Interviewer: The target is a response regulator transcription factor from Pseudomonadota, possibly just one domain of it, and the starting design is an 85-residue minibinder.

Target sequence: TKVLNSPAAPEPGWQGSLEKVAEQMGTPLTARELEVGRLMLSGCSSKEIARKLAISAETVKVHRKHMYGKLGIKSQSELFGLFLQAQG

Starting design: SKERREKLALKYFKMFIEEKSENASPETARNYLKTVVEYILKFLGSKKLLEEMRDFLKEEVEKTGSKKLERMLKDFKELVEELQQ

Predicted complex (target, then binder):
């Protein structure tokens, strides 16, 4: 049985969606990538994400690059599309 | 289906406007709007959905008088025009 418990997501509709897509593609997202992805979907820039997560903007950009590679996407609008797909 | 994705996009847009927009920085709000408009134009091709979103935002401006929502409405219209180029 797959463990569905991650730390409670602070926002409705974000919980587990990107994680499921990444797992179906064979490369699950790390906890950091999920945190970055949720903030990107809320519109946060890399600088704002860096401030909120207390890491460097360079580290945020690396997490974004790795997440995009795992999901097979190139843009934030594609990320939004994957999020919507997982909701339905 | 495209219709379901249109319904979900509208749902989450309304949730952002109603629940998150007042606490978002202007940059964050504009980035969110850009993401949504790009998605709709590029993957759904639905001008009708963009019009529905614009109308919802306009109604929220009228109901609340919020200066932030007025700015977001202006940004939304600009983004639609810019991204159709």
């Amino acid at each position: 049985t797959k463990v569905l418990n991650s730390p409670a997501a602070p926002e409705p509709g974000w919980q587990g969606s990107l994680e499921k897509v990444a797992e179906q593609m064979g490369t699950p997202l790390t906890a950091r990538e999920l945190e970055v992805g949720r903030l990107m979907l809320s519109g946060c820039s890399s600088k704002e994400i860096a401030r909120k997560l207390a890491i460097s903007a360079e580290t945020v950009k690396v997490h974004r690059k790795h997440m995009y590679g795992k999901l097979g996407i190139k843009s934030q609008s594609e990320l939004f599309g994957l999020f919507l797909q997982a909701q339905g | 289906s495209k219709e379901r994705r249109e319904k979900l996009a509208l749902k989450y847009f309304k949730m952002f406007i109603e629940e998150k927009s007042e606490n978002a920085s202007p940059e964050t709000a504009r980035n969110y709007l850009k993401t949504v408009v790009e998605y709709i134009l590029k993957f759904l091709g639905s001008k009708k959905l963009l019009e529905e979103m614009r109308d919802f935002l306009k109604e929220e401006v009228e109901k609340t008088g919020s200066k932030k929502l007025e700015r977001m409405l202006k940004d939304f219209k600009e983004l639609v025009e810019e991204l159709q180029q």

How does the binder sit on the target?

Designer: Nothing here is measured in a lab: the structures and the effect of each replacement are all computed predictions. The binder uses two helices. On the first, R4, L8 and Y12 lie against the target's C-terminal stretch, around F83, L84, Q87 and G88. On the second, T28, N31 and Y32 meet the target from S42 to C44, while T35, V36, Y39 and F43 follow the target helix from Q76 to L84.

Interviewer: Take that design as the reference. Is the binder replacement K20->E predicted to impair binding?

Designer: Yes, predicted binding is severely impaired, so the reference stays. K20, on the first helix, grazes target W14, whereas the glutamate grazes target S42. The charge is reversed, but such faint contacts don't explain so large a loss.

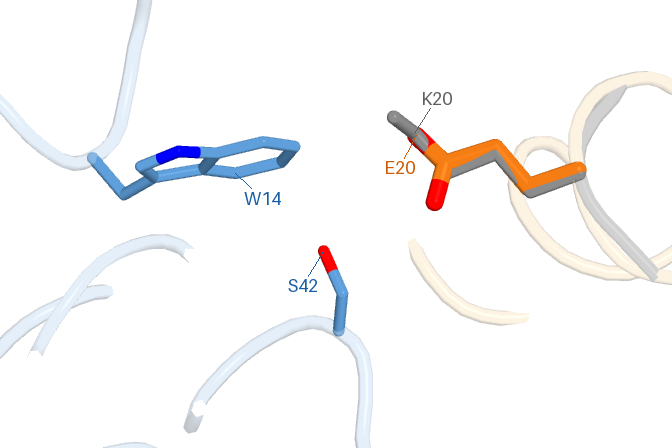
K20->E near target W14 and S42, with the old binder laid onto the new pose, the old side chain gray, the new one orange and target residues blue. In every panel, a dashed line is a polar contact in that particular model; a bond that most other predictions lack is treated as absent in the text.

Interviewer: How would Y12->P change the modelled interaction?

Designer: It is predicted to weaken it greatly, and Y12 stays. The tyrosine rests against target F83, L84 and Q87 and hydrogen-bonds to Q87. With proline, the binder can't be placed reliably. Proline removes the ring and hydroxyl and may also disrupt the first helix.

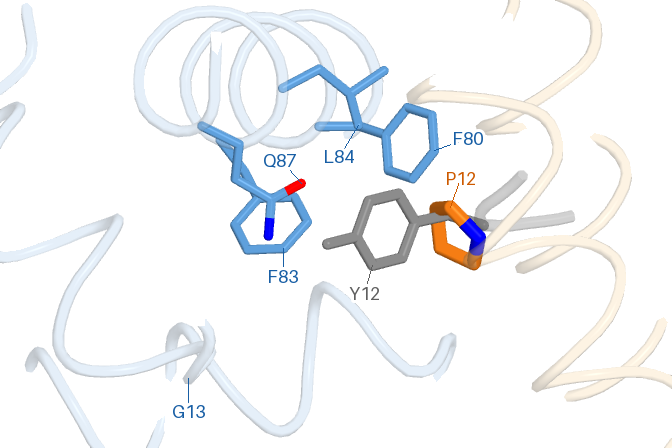
Y12->P with target G13, F80, F83, L84 and Q87.

Interviewer: Rank R5->L against the reference: which is expected to bind more strongly?

Designer: The variant appears stronger in the prediction and becomes the reference. R5, early in the first helix, only brushes target L84, while leucine settles against both L84 and Q85. A compact nonpolar side chain probably suits the target's leucine better than a flexible, charged one.

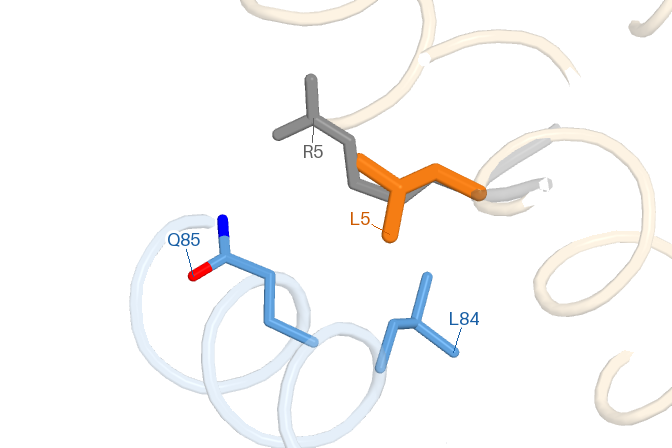
R5->L with target L84 and Q85.

Interviewer: With L5 in place, does K20->E improve predicted binding?

Designer: No, predicted binding declines, so K20 stays. In this reference the lysine lies against target W14. Glutamate leaves that ring and only skims target A8, A9 and P10. A long, positive side chain can suit a tryptophan face, which may be why glutamate fares poorly in both backgrounds.

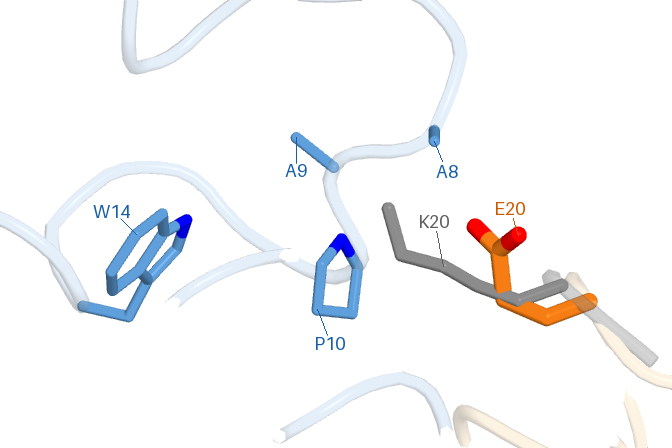
K20->E with target A8, A9, P10 and W14.

Interviewer: Does F16->L leave the computed affinity intact?

Designer: No, computed affinity drops, and the replacement is set aside. F16, on the first helix, makes glancing contact with target S42. Leucine leans on target W14 instead, and binder K20 gains contact with target S42, including a hydrogen bond to its backbone. Those gains don't explain the decline, though losing the aromatic ring may matter.

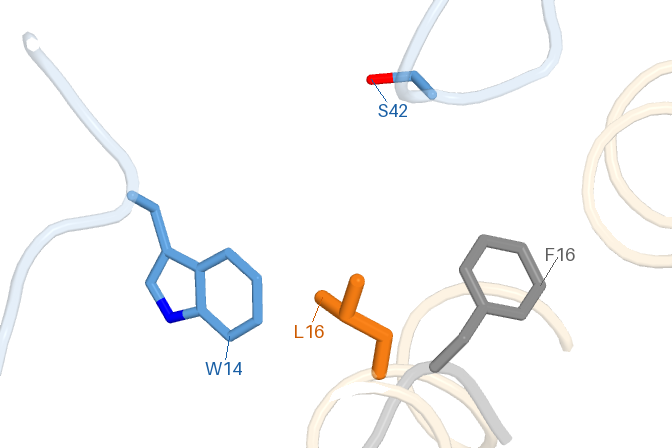
F16->L with target W14 and S42.

Interviewer: How does Y39->V change binding?

Designer: It sharply erodes predicted binding, so Y39 stays. From the second helix, the tyrosine spans target S77, F80, G81 and L84, while valine reaches only S77 and F80. Binder V36 also loses target F80, and a new hydrogen bond from binder E38 to target S77 doesn't compensate. Valine seems too short to cover this surface.

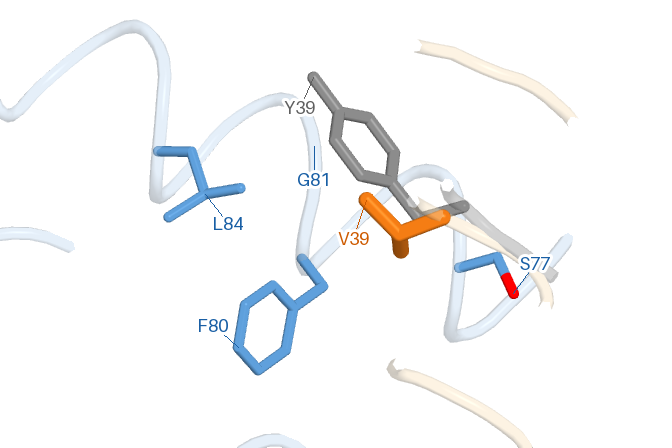
Y39->V with target S77, F80, G81 and L84.

Interviewer: Does Y39->R impair binding in the prediction?

Designer: Yes, predicted binding is badly impaired, and the reference holds. The tyrosine's broad contact with the target helix gives way to a complex with no dependable arrangement. Arginine has length, so together with the valine step this suggests the site needs a flat, largely nonpolar side chain as well as reach.

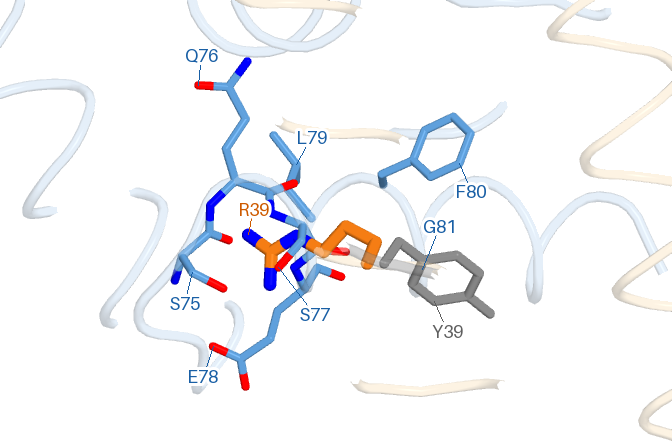
Y39->R, with the variant laid onto the earlier design's pose, beside target S75 through G81.

Interviewer: How would F16->Y change the interaction?

Designer: It is expected to strengthen it, and Y16 joins L5 in the reference. Where phenylalanine hardly reaches target S42, tyrosine sits against it and hydrogen-bonds to its backbone, although binder Y39 loses touch with target S77. The likely benefit is that tyrosine keeps the ring that leucine lacks and adds a hydroxyl with a partner in reach.

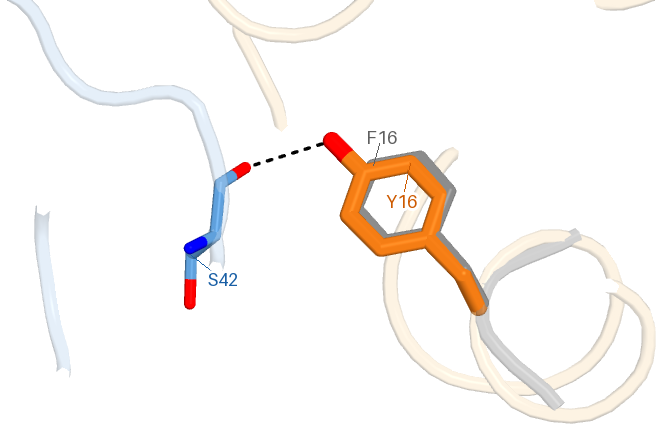
F16->Y with target S42.

Interviewer: Which is predicted to bind more strongly, E6->I or the reference?

Designer: Neither; they look equivalent in the prediction, so E6 stays. Neither side chain at this first-helix position keeps a steady contact with the target. Elsewhere, binder Y12 trades target W14 for L84 and binder Y39 regains target S77, with no evident net effect.

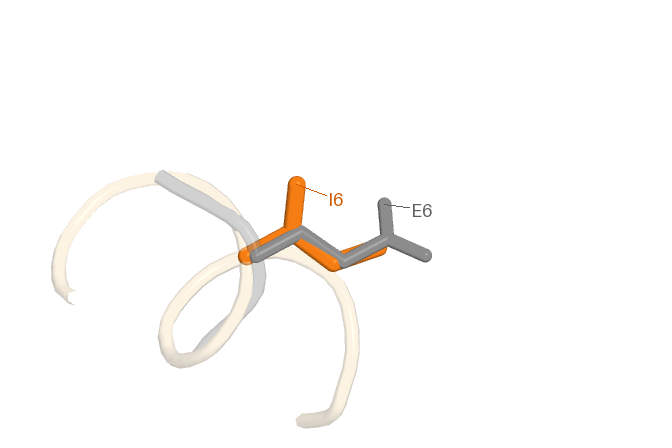
E6->I, with no target residue close enough to be drawn.

Interviewer: Compared with the reference, does the N23->R version have improved binding?

Designer: No, predicted binding is on a par, and N23 is retained. Both asparagine and arginine lack a lasting target contact from this spot on the first helix, so the added charge presumably has nothing to work with.

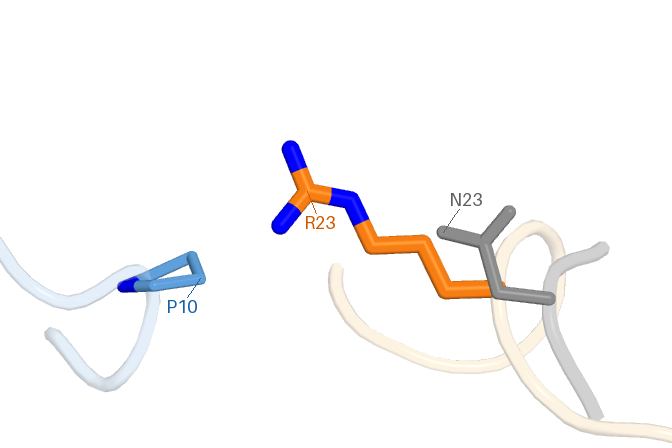
N23->R with target P10.

Interviewer: Does T28->A leave the expected affinity intact?

Designer: Yes, expected affinity is intact, though without a gain the reference keeps T28. This second-helix threonine nestles against target loop residues G43 and C44 and hydrogen-bonds to target E48. Alanine keeps the loop contacts and gives up the hydrogen bond, which suggests that bond adds little.

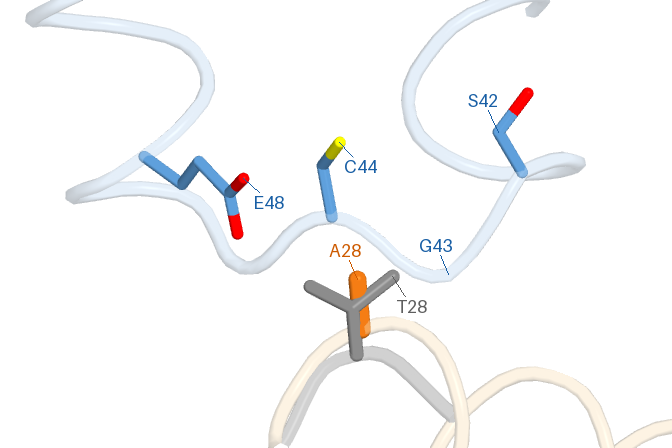
T28->A with target S42, G43, C44 and E48.

Interviewer: Briefly, what does Y32->S do to binding?

Designer: It erodes modelled binding heavily, so Y32 stays. The second-helix tyrosine presses against target S42, and serine offers a hydrogen bond to that residue's backbone instead. Meanwhile binder Y16 loses its own bond to that backbone, binder L8 loses target L84, and binder Y12 shifts its packing from target Q87 to F80. The large ring may help hold both helices in position.

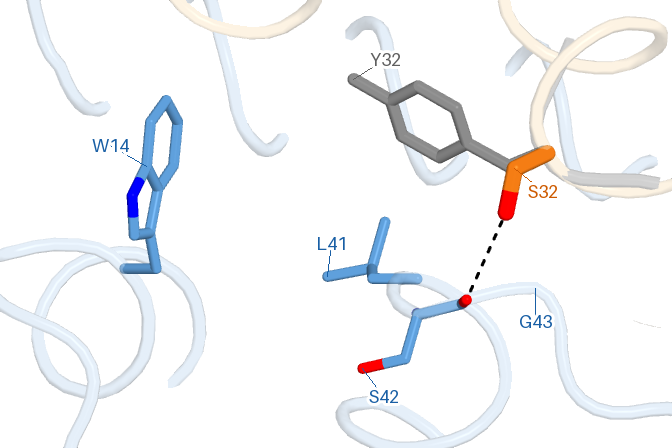
Y32->S with target W14, L41, S42 and G43.

Interviewer: Is Y32->F predicted to impair binding?

Designer: No, predicted binding is left intact, and the reference is unchanged. Phenylalanine only skims target L41, S42 and G43, where tyrosine rests on S42. Binder K11 picks up target W14, and binder Y12 again shifts from target Q87 to F80, so that shift alone is unlikely to explain the serine result. The two steps suggest the ring matters at position 32 and the hydroxyl is dispensable.

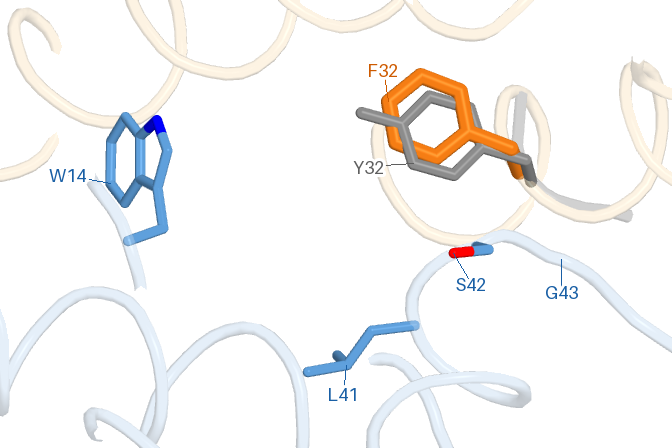
Y32->F with target W14, L41, S42 and G43.

Interviewer: How would Y12->L change the computed interaction?

Designer: It is computed to weaken it greatly, so Y12 is kept. In this reference the tyrosine contacts target W14, F83 and Q87, with a hydrogen bond to Q87. Leucine holds W14 and F83 but loses Q87 entirely. Since leucine is comfortable in helices, the trouble with proline may go beyond the backbone: both lack tyrosine's ring and polar tip.

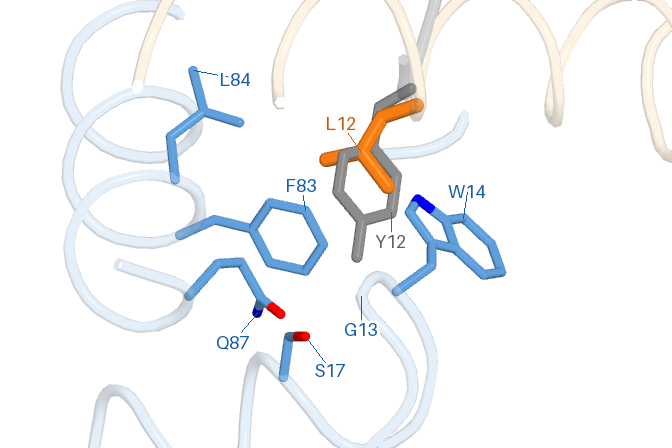
Y12->L with nearby target residues, including W14, F83, L84 and Q87.

Interviewer: Rank A9->L against the reference: which should bind more strongly?

Designer: The reference is predicted to bind far more strongly, and A9 stays. This first-helix alanine just reaches target L84, while leucine sits against F80 and L84. However, binder L8 loses target L84 and binder F43 loses target E78, even as binder E38 gains a hydrogen bond to target S77. The extra bulk may wedge neighboring parts of the interface apart.

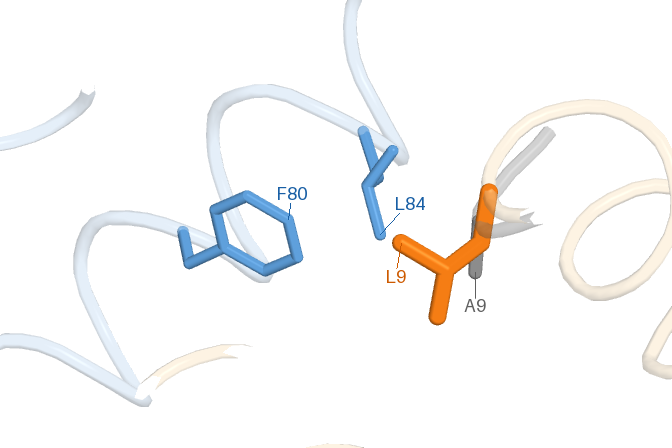
A9->L with target F80 and L84.

Interviewer: Does K20->R improve on the reference's predicted binding?

Designer: No, predicted binding is about level, so K20 remains. Arginine lies against target W14 as lysine does, and binder Y39 regains target S77. Alongside the glutamate steps, this fits a preference for a long, positively charged side chain here.

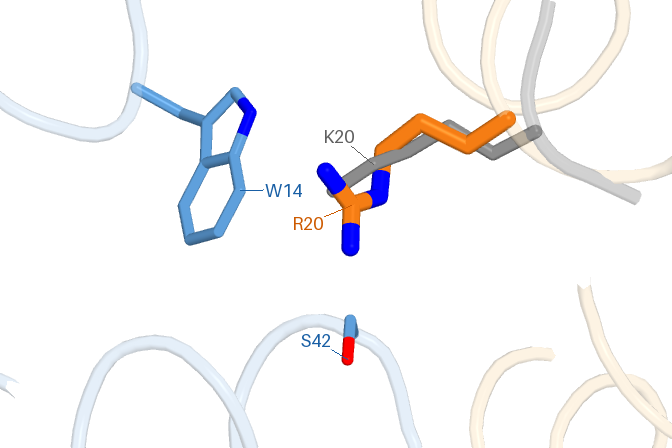
K20->R with target W14 and S42.

Interviewer: Which design comes out best overall?

Designer: The one carrying R5->L + F16->Y. It is predicted to bind better than the starting design, and its interface is modelled with confidence.

Final design: SKERLEKLALKYFKMYIEEKSENASPETARNYLKTVVEYILKFLGSKKLLEEMRDFLKEEVEKTGSKKLERMLKDFKELVEELQQ

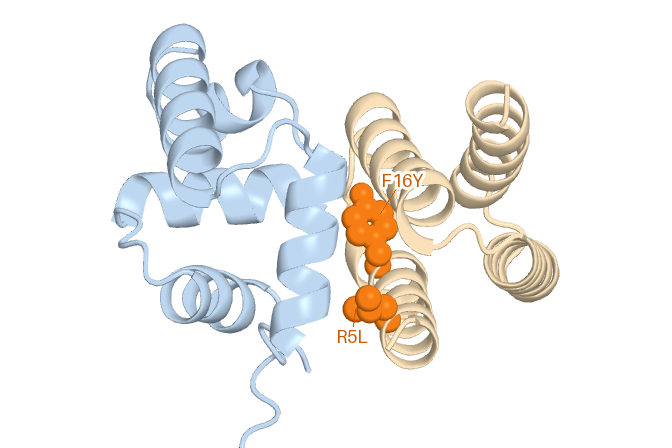
The whole final complex, with the target pale blue, the binder pale orange and the side chains from R5->L + F16->Y as orange spheres.

Interviewer: What does this target want from a binder?

Designer: The predictions favor covering the target's nonpolar patch at F80, F83 and L84 while also engaging S42 and W14. On the binder's first helix, that means leucine at 5 against target L84 and Q85, a small residue at 9, tyrosine at 12 reaching target Q87, tyrosine at 16 bonding to the backbone of target S42, and lysine or arginine at 20 beside target W14. On the second helix, they favor an aromatic ring at 32 and tyrosine at 39, lying across target F80, G81 and L84. Binder L8, N31, T35, V36 and F43 also line the interface, but their preferences are untested.

The replacements at binder positions 6, 23 and 28 make little predicted difference. The predictions argue against glutamate at 20, leucine's bulk at 9, and giving up the rings at 12, 16, 32 or 39, even when the replacement brings a new contact or hydrogen bond.